Designing a minibinder against a Methylobacterium BLUF domain protein

The target was a BLUF domain-containing protein from Methylobacterium. Its site combined a helix face, neighbouring strands and a connecting loop, and the binder was a 79-residue miniprotein that laid two helices across them.

Target sequence: MPERLLRLVYRSAVAHQPDVLRLRGDVRAILGAARRRNARMGVTGLLLHTGTVFLQVLEGPQRAVQEIFGIVMADPRHHTIAVIEMTFPERRRFPDWAMGYLGAAPDPQEPGLSPGLSPSLSLGLSGEIARLDDLPADLLQRTILSFVGRLASAGPGMSRALLG

Starting binder: MTAKEIMAEHLGEYFKFMAVLYKTLQSMGEKLDSSSKKEKKKLQKKIKRLLKEYRKEMKRLNKKQIEYRKQVREDEAAQ

Computed backbone of the complex, before any changes:
Amino acid sequence: MPERLLRLVYRSAVAHQPDVLRLRGDVRAILGAARRRNARMGVTGLLLHTGTVFLQVLEGPQRAVQEIFGIVMADPRHHTIAVIEMTFPERRRFPDWAMGYLGAAPDPQEPGLSPGLSPSLSLGLSGEIARLDDLPADLLQRTILSFVGRLASAGPGMSRALLG
Amino acid sequence: MTAKEIMAEHLGEYFKFMAVLYKTLQSMGEKLDSSSKKEKKKLQKKIKRLLKEYRKEMKRLNKKQIEYRKQVREDEAAQ
């Protein structure tokens, strides 16, 4: 029997200082390791970065997603993890990317590291993601689920423009 | 058993629990839109209770993260 597809969405607080060069280095390291590992393990997803918050979508076989989340639990670059979705969907939300990225460009002098995401669009989406931090501490699960659902429903064209 | 293996078993049980909790919250949220004023009040009380369980699980997860990072650091230092 094929293993069920699992989707895990979590949010966490960024642990590192807001130095732009360090932030870019951390993002580049996260993306590089994640893209290689996810591709090998049949996992796809998205990493969103608001400057103070990470939000990540991971989709794949449950054992693979669980192993990757174990790595997330050990990573010192973030803390205060909140799992905001854990479901068994029939199909992937982000099937074309081992790890898409939304947020600040890792290095503006390396074309291709921020694929298809303009500075104004990145700022706009980062602003919407940052509003999750403005919600009351007792966030209604429905509000969080609605936001994640709207991101997934942006359509293939929007997903292609935002993801690598 | 290593710290990594212990965490993997914990995460397996955690994933199972959270999937059920999330499905229950989602179902109740969907019912709110079609419910009468009296039924909404009853559902909101149930949702509030489930959100308390969610927050308790998030606290447990963060405690486990701290413990796990400490154990991984100790294991690496012993090599």
């Amino acid at each position: 029997m094929p293993e069920r597809l699992l989707r895990l969405v979590y949010r966490s607080a960024v642990a590192h200082q807001p130095d732009v060069l360090r932030l870019r280095g951390d993002v580049r390291a996260i993306l590089g390791a994640a893209r290689r590992r996810n591709a090998r393990m049949g996992v796809t997803g998205l990493l969103l970065h608001t400057g103070t918050v990470f939000l990540q979508v991971l989709e794949g076989p449950q054992r693979a997603v669980q192993e990757i989340f174990g790595i997330v639990m050990a990573d010192p670059r973030h803390h205060t993890i909140a799992v905001i979705e854990m479901t068994f969907p029939e199909r992937r939300r982000f099937p074309d990317w081992a790890m898409g990225y939304l947020g600040a460009a890792p290095d503006p002098q390396e074309p291709g590291l921020s694929p298809g995401l303009s500075p104004s669009l990145s700022l706009g989406l980062s602003g919407e993601i940052a509003r999750l931090d403005d919600l009351p501490a007792d966030l209604l699960q429905r509000t969080i689920l609605s936001f994640v659902g709207r991101l997934a429903s942006a359509g293939p064209g929007m997903s292609r423009a935002l993801l690598g | 058993m290593t710290a990594k293996e212990i965490m993997a078993e914990h995460l397996g049980e955690y994933f199972k629990f959270m999937a059920v909790l999330y499905k229950t919250l989602q179902s109740m949220g969907e019912k709110l839109d079609s419910s009468s004023k009296k039924e909404k009040k009853k559902l909101q009380k149930k949702i509030k209770r489930l959100l308390k369980e969610y927050r308790k699980e998030m606290k447990r997860l963060n405690k486990k993260q701290i413990e796990y990072r400490k154990q991984v650091r100790e294991d690496e230092a012993a090599q």

All structures and outcomes here were computed, and none was checked at the bench. Swaps always refer to binder residues.

1. Y54L gave a predicted loss. The tyrosine, on the binder's second helix, had rested against target V83 and hydrogen-bonded to its backbone. Leucine cannot supply that bond, a plausible cause, though the variant could not be placed reliably on the target.

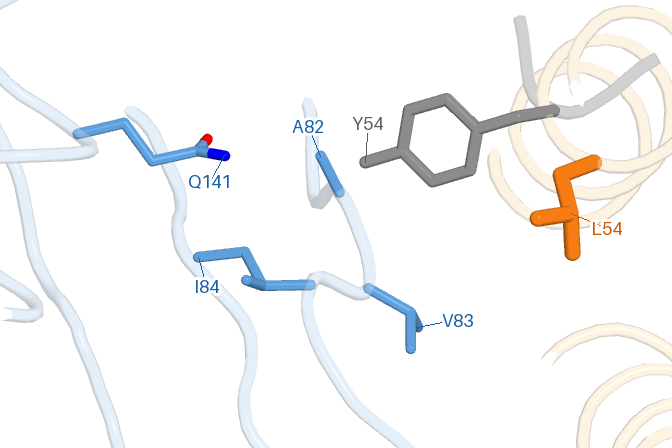
Y54L near target V83 and I84, with the old side chain gray, the new one orange and target residues blue. Dashes in these pictures mark polar contacts in a single prediction; the text counts only contacts that most of the models share.

2. M58N produced a large predicted gain and became the parent sequence. Methionine had lain against target A82 and V83; asparagine kept the A82 contact and hydrogen-bonded to the V83 backbone. A short amide probably suited this exposed strand backbone better, even though binder Q65 lost its bond to target M73.

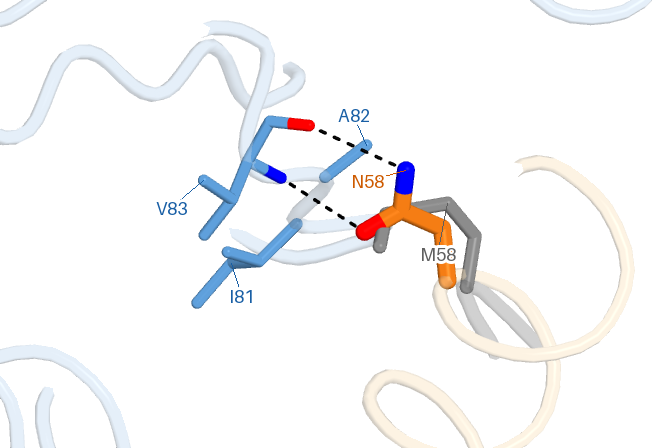
M58N beside target I81, A82 and V83.

3. L11A, L32A and Y54F together underperformed badly in silico. Binder A11 still touched target F69 and M73 but no longer reached Q66, while F54 lacked the hydroxyl that had bonded to target V83. Binder L32 had been marginal to the interface. The whole pose shifted, and no single swap could be blamed.

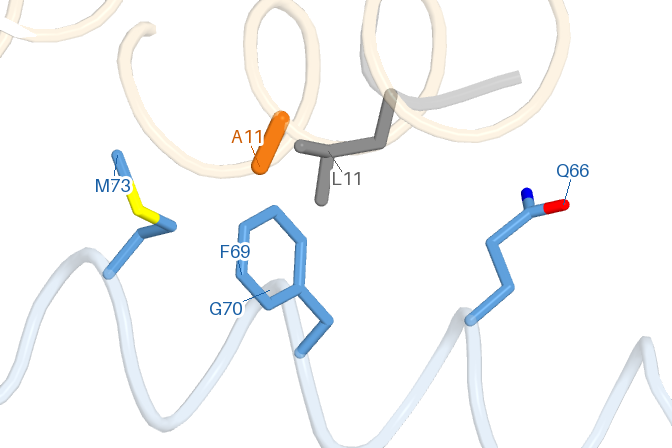
L11A with target Q66, F69, G70 and M73.

4. A19V led to a predicted loss. On the first helix, valine added target M86 to alanine's contact with F88, while binder L11 came away from target M73. The contacts did not clearly explain the result.

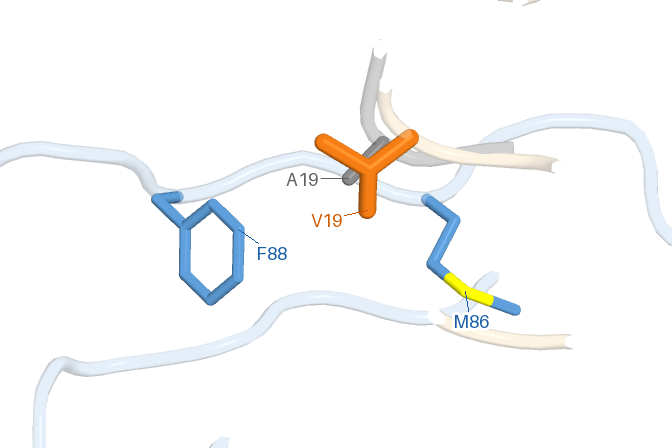
A19V next to target M86 and F88.

5. Y14F, A19I and Q65M outperformed the parent sequence in silico, and all were kept. Binder F14 stayed on target V83, I19 reached target M86 as well as F88, and M65 added target H79 to its predecessor's contacts with M73 and I81. Broader nonpolar packing may have helped, but this step did not separate the swaps, and valine had also reached M86 without benefit.

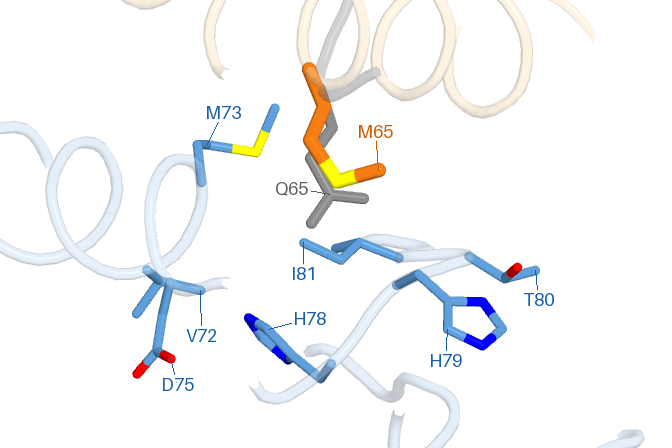
Q65M among target M73, H79 and I81.

6. L11N, Y22E and Q26V made no appreciable predicted difference, so the parent sequence stood. Binder N11 only grazed the target helix that leucine had packed against, and V26 lost a faint contact with target T87. Binder E22 traded tyrosine's packing on target I84, E85, T87 and A137 for contact with M86 and a hydrogen bond to its backbone. Gains and losses may have cancelled.

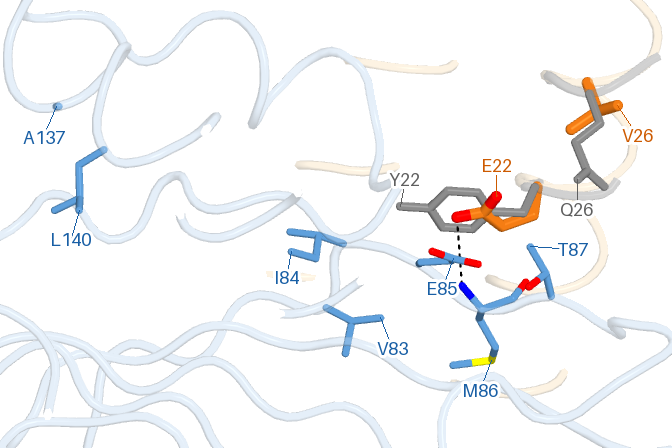
Y22E and Q26V near target I84, E85, M86 and T87.

7. With F15L, Y54F and R69L came a large predicted loss. Binder F15 had filled a largely hydrophobic pocket formed by target L6, L8, V65, Q66, F69 and M86. Binder Y54 had bonded to the target backbone at V83, and R69 at M73, D75 and H78. No dependable pose emerged, perhaps because pocket filling and polar anchoring were reduced together.

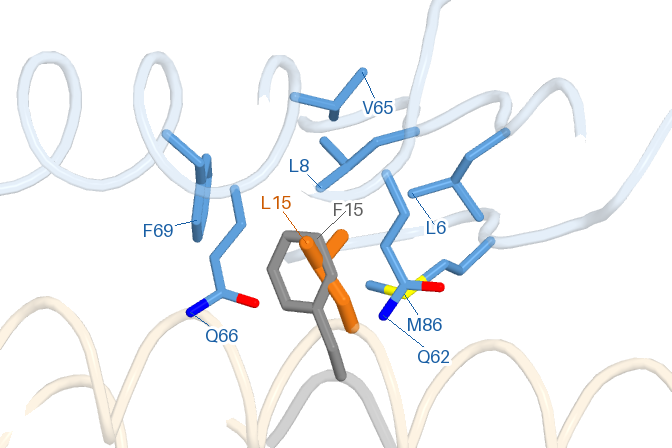
F15L laid onto the earlier design's pose, with target L6, L8, V65, F69 and M86.

8. A8I, L11N and M65L fell far below the parent sequence in silico. Binder position 8 lost its backbone hydrogen bond to target Q66, N11 again only brushed the target helix, and L65 held target M73 and I81 but not H79. Since L11N had also appeared in a neutral step, the other swaps were suspects, although its cost could have been masked there.

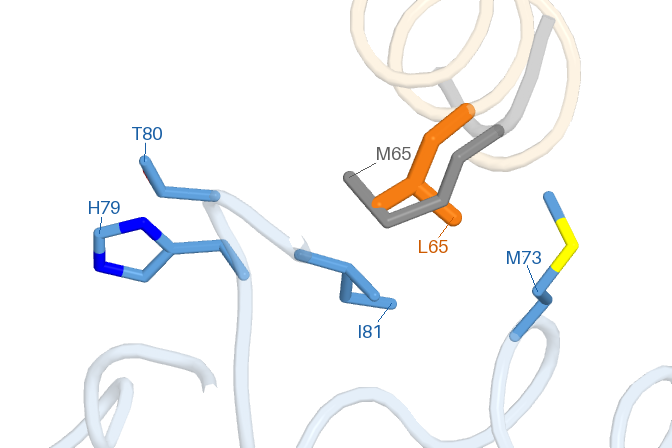
M65L with target M73, H79, T80 and I81.

9. Y22M, Q26T and N62W underperformed in silico. Tryptophan reached target H79 but gave up asparagine's hydrogen bond to the I81 backbone. Binder M22 packed only against target M86, and T26 made no lasting contact. Losing the backbone bond may have mattered, as may the contacts that binder A8 and L11 lost with target Q66.

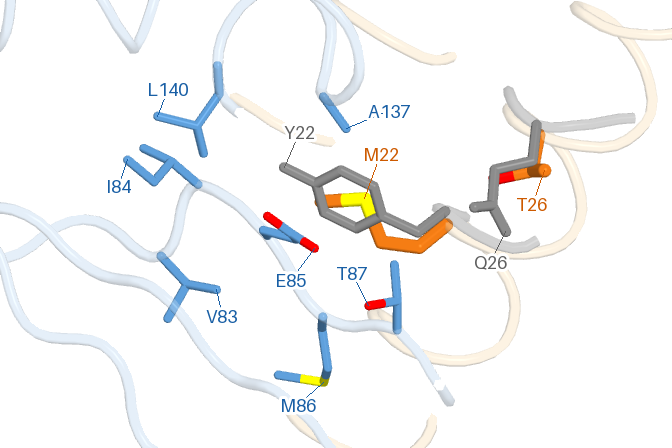
Y22M and Q26T near target E85, M86, T87 and A137.

10. L11F and I19F brought a large predicted loss. Binder F19 gained target L6 and Q62, but F11 retained only target M73, and binder F15 lost touch with target L6 and V65. The added rings, each a helical turn from F15, may have disturbed its seating in the pocket.

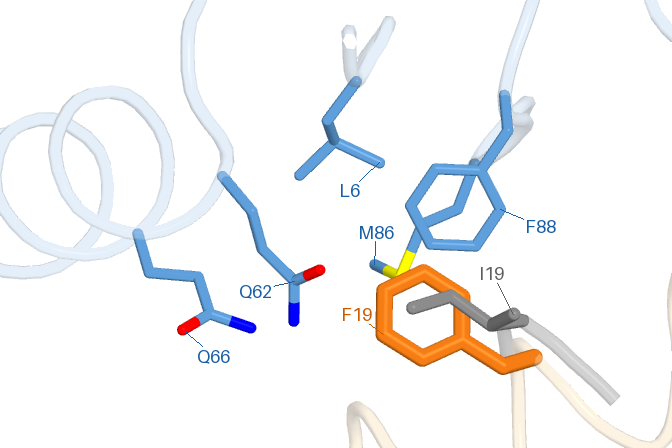
I19F among target L6, Q62, M86 and F88.

11. I19Y alone was a predicted loss. Isoleucine had touched both target M86 and F88, whereas tyrosine touched only F88. The larger, flat side chain apparently fitted this patch less well.

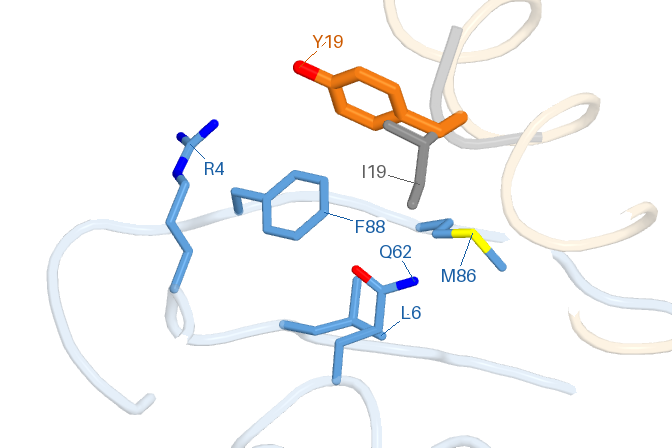
I19Y with target R4, L6, M86 and F88.

12. A8V and F15L underperformed by a wide margin in silico. The variant's placement was too uncertain to read contacts from. Leucine would be expected to underfill the phenylalanine's pocket, and valine might crowd the spot where the binder backbone had bonded to target Q66.

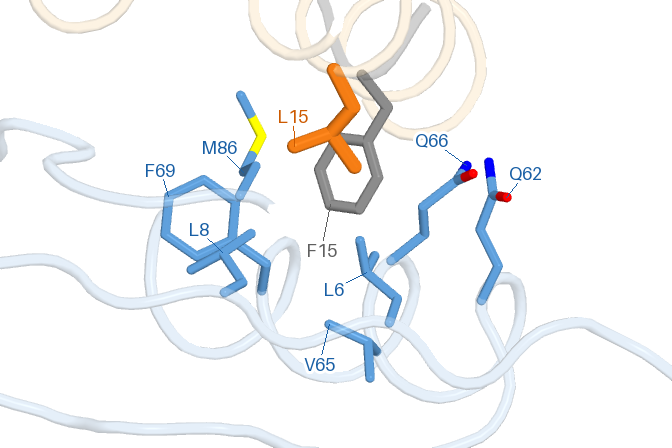
F15L with target L6, L8, V65, Q66, F69 and M86.

13. For R55N, L61W and M65N, the predicted loss was large. Binder W61 kept target M73 but lost F69, and N65 gained a bond to the M73 backbone while dropping target H79 and I81. Binder N55 lost arginine's glancing contacts with target D133 and D134. The new hydrogen bond seemingly could not offset the reduced packing.

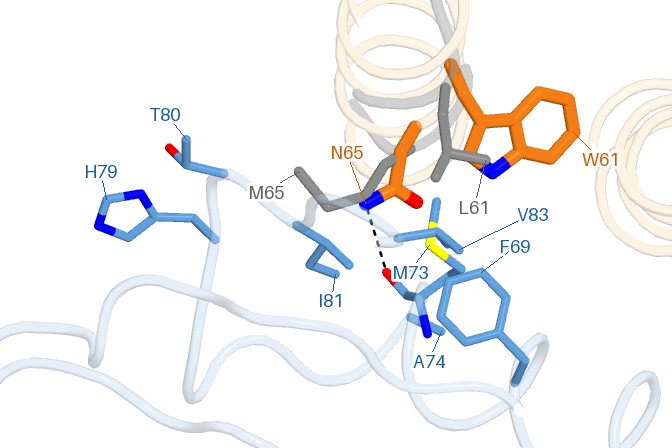
M65N and L61W near target F69, M73, H79 and I81.

14. Y22N and K37G yielded a predicted gain and entered the parent sequence. In place of tyrosine's wider packing, asparagine lay against target E85 and M86 and hydrogen-bonded to the M86 backbone. Binder Y54 moved its bond from target V83 to I84. The new strand bond was an appealing explanation, but G37, in the binder's loop and without steady target contact, could have contributed through the fold.

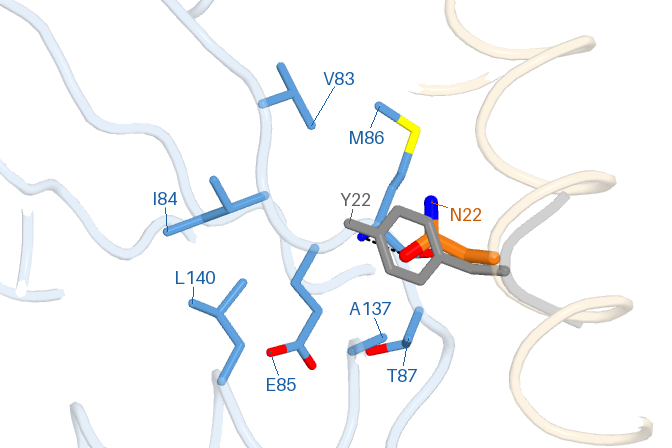
Y22N alongside target I84, E85, M86 and T87.

15. F14Y, Y54F and Y68R strongly underperformed in silico. Binder Y14 kept target V83 but lost M86, F54 could not bond to the target I84 backbone, and R68 only skimmed target A74, where tyrosine had packed. The missing hydroxyl at position 54 was again a plausible cause, though not an isolated one.

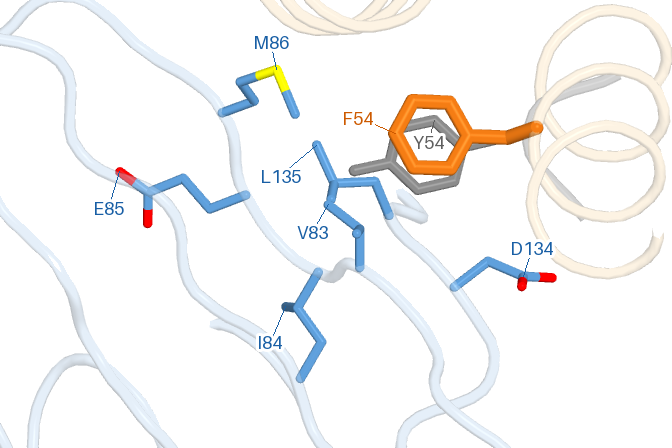
Y54F near target V83, I84 and E85.

16. F15A resulted in a predicted loss. Of the pocket that phenylalanine had filled, alanine touched only target M86, and binder A8 and L11 both let go of target Q66. Binder F14 picked up target F69, which apparently did not compensate for the missing ring.

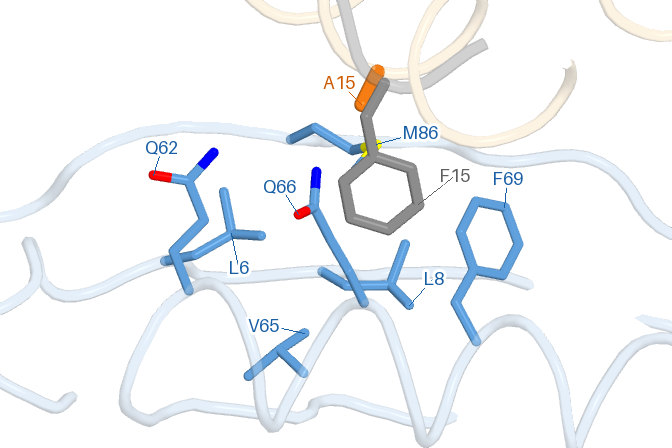
F15A with target L6, L8, V65, Q66, F69 and M86.

The best design came from step 14 and carried Y14F, A19I, Y22N, K37G, M58N and Q65M. It far outperformed the start in silico, with a confidently predicted interface.

Final binder: MTAKEIMAEHLGEFFKFMIVLNKTLQSMGEKLDSSSGKEKKKLQKKIKRLLKEYRKENKRLNKKMIEYRKQVREDEAAQ

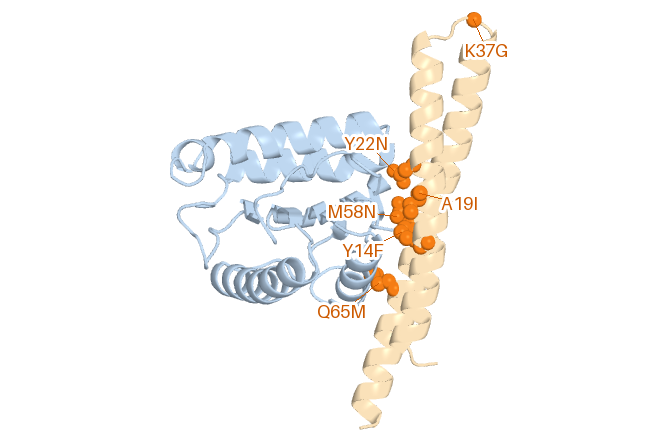
The final complex, with the target pale blue, the binder pale orange and side chains that differ from the start as orange spheres.

Overall, the predictions favored a hydrophobic centre bordered by side chains that hydrogen-bonded to the target backbone. On the binder's first helix, that meant phenylalanine at 15 in the pocket, flanked by nonpolar L11, F14, M18 and I19, with a small alanine at 8. On the second, aliphatic L61 and M65 covered target F69, M73 and I81.

Along the target strand and adjoining loop, they favored binder N58, Y54, N22, N62 and R69 as backbone partners. Single swaps supported N58 and Y54, while support for the rest came only from combinations. The changes to avoid were shrinking binder F15, putting leucine at 54, and putting valine or tyrosine at 19. Less certainly, the predictions also went against removing the Y54 hydroxyl, enlarging A8, or placing bulky aromatics at binder positions 11, 61 and 62.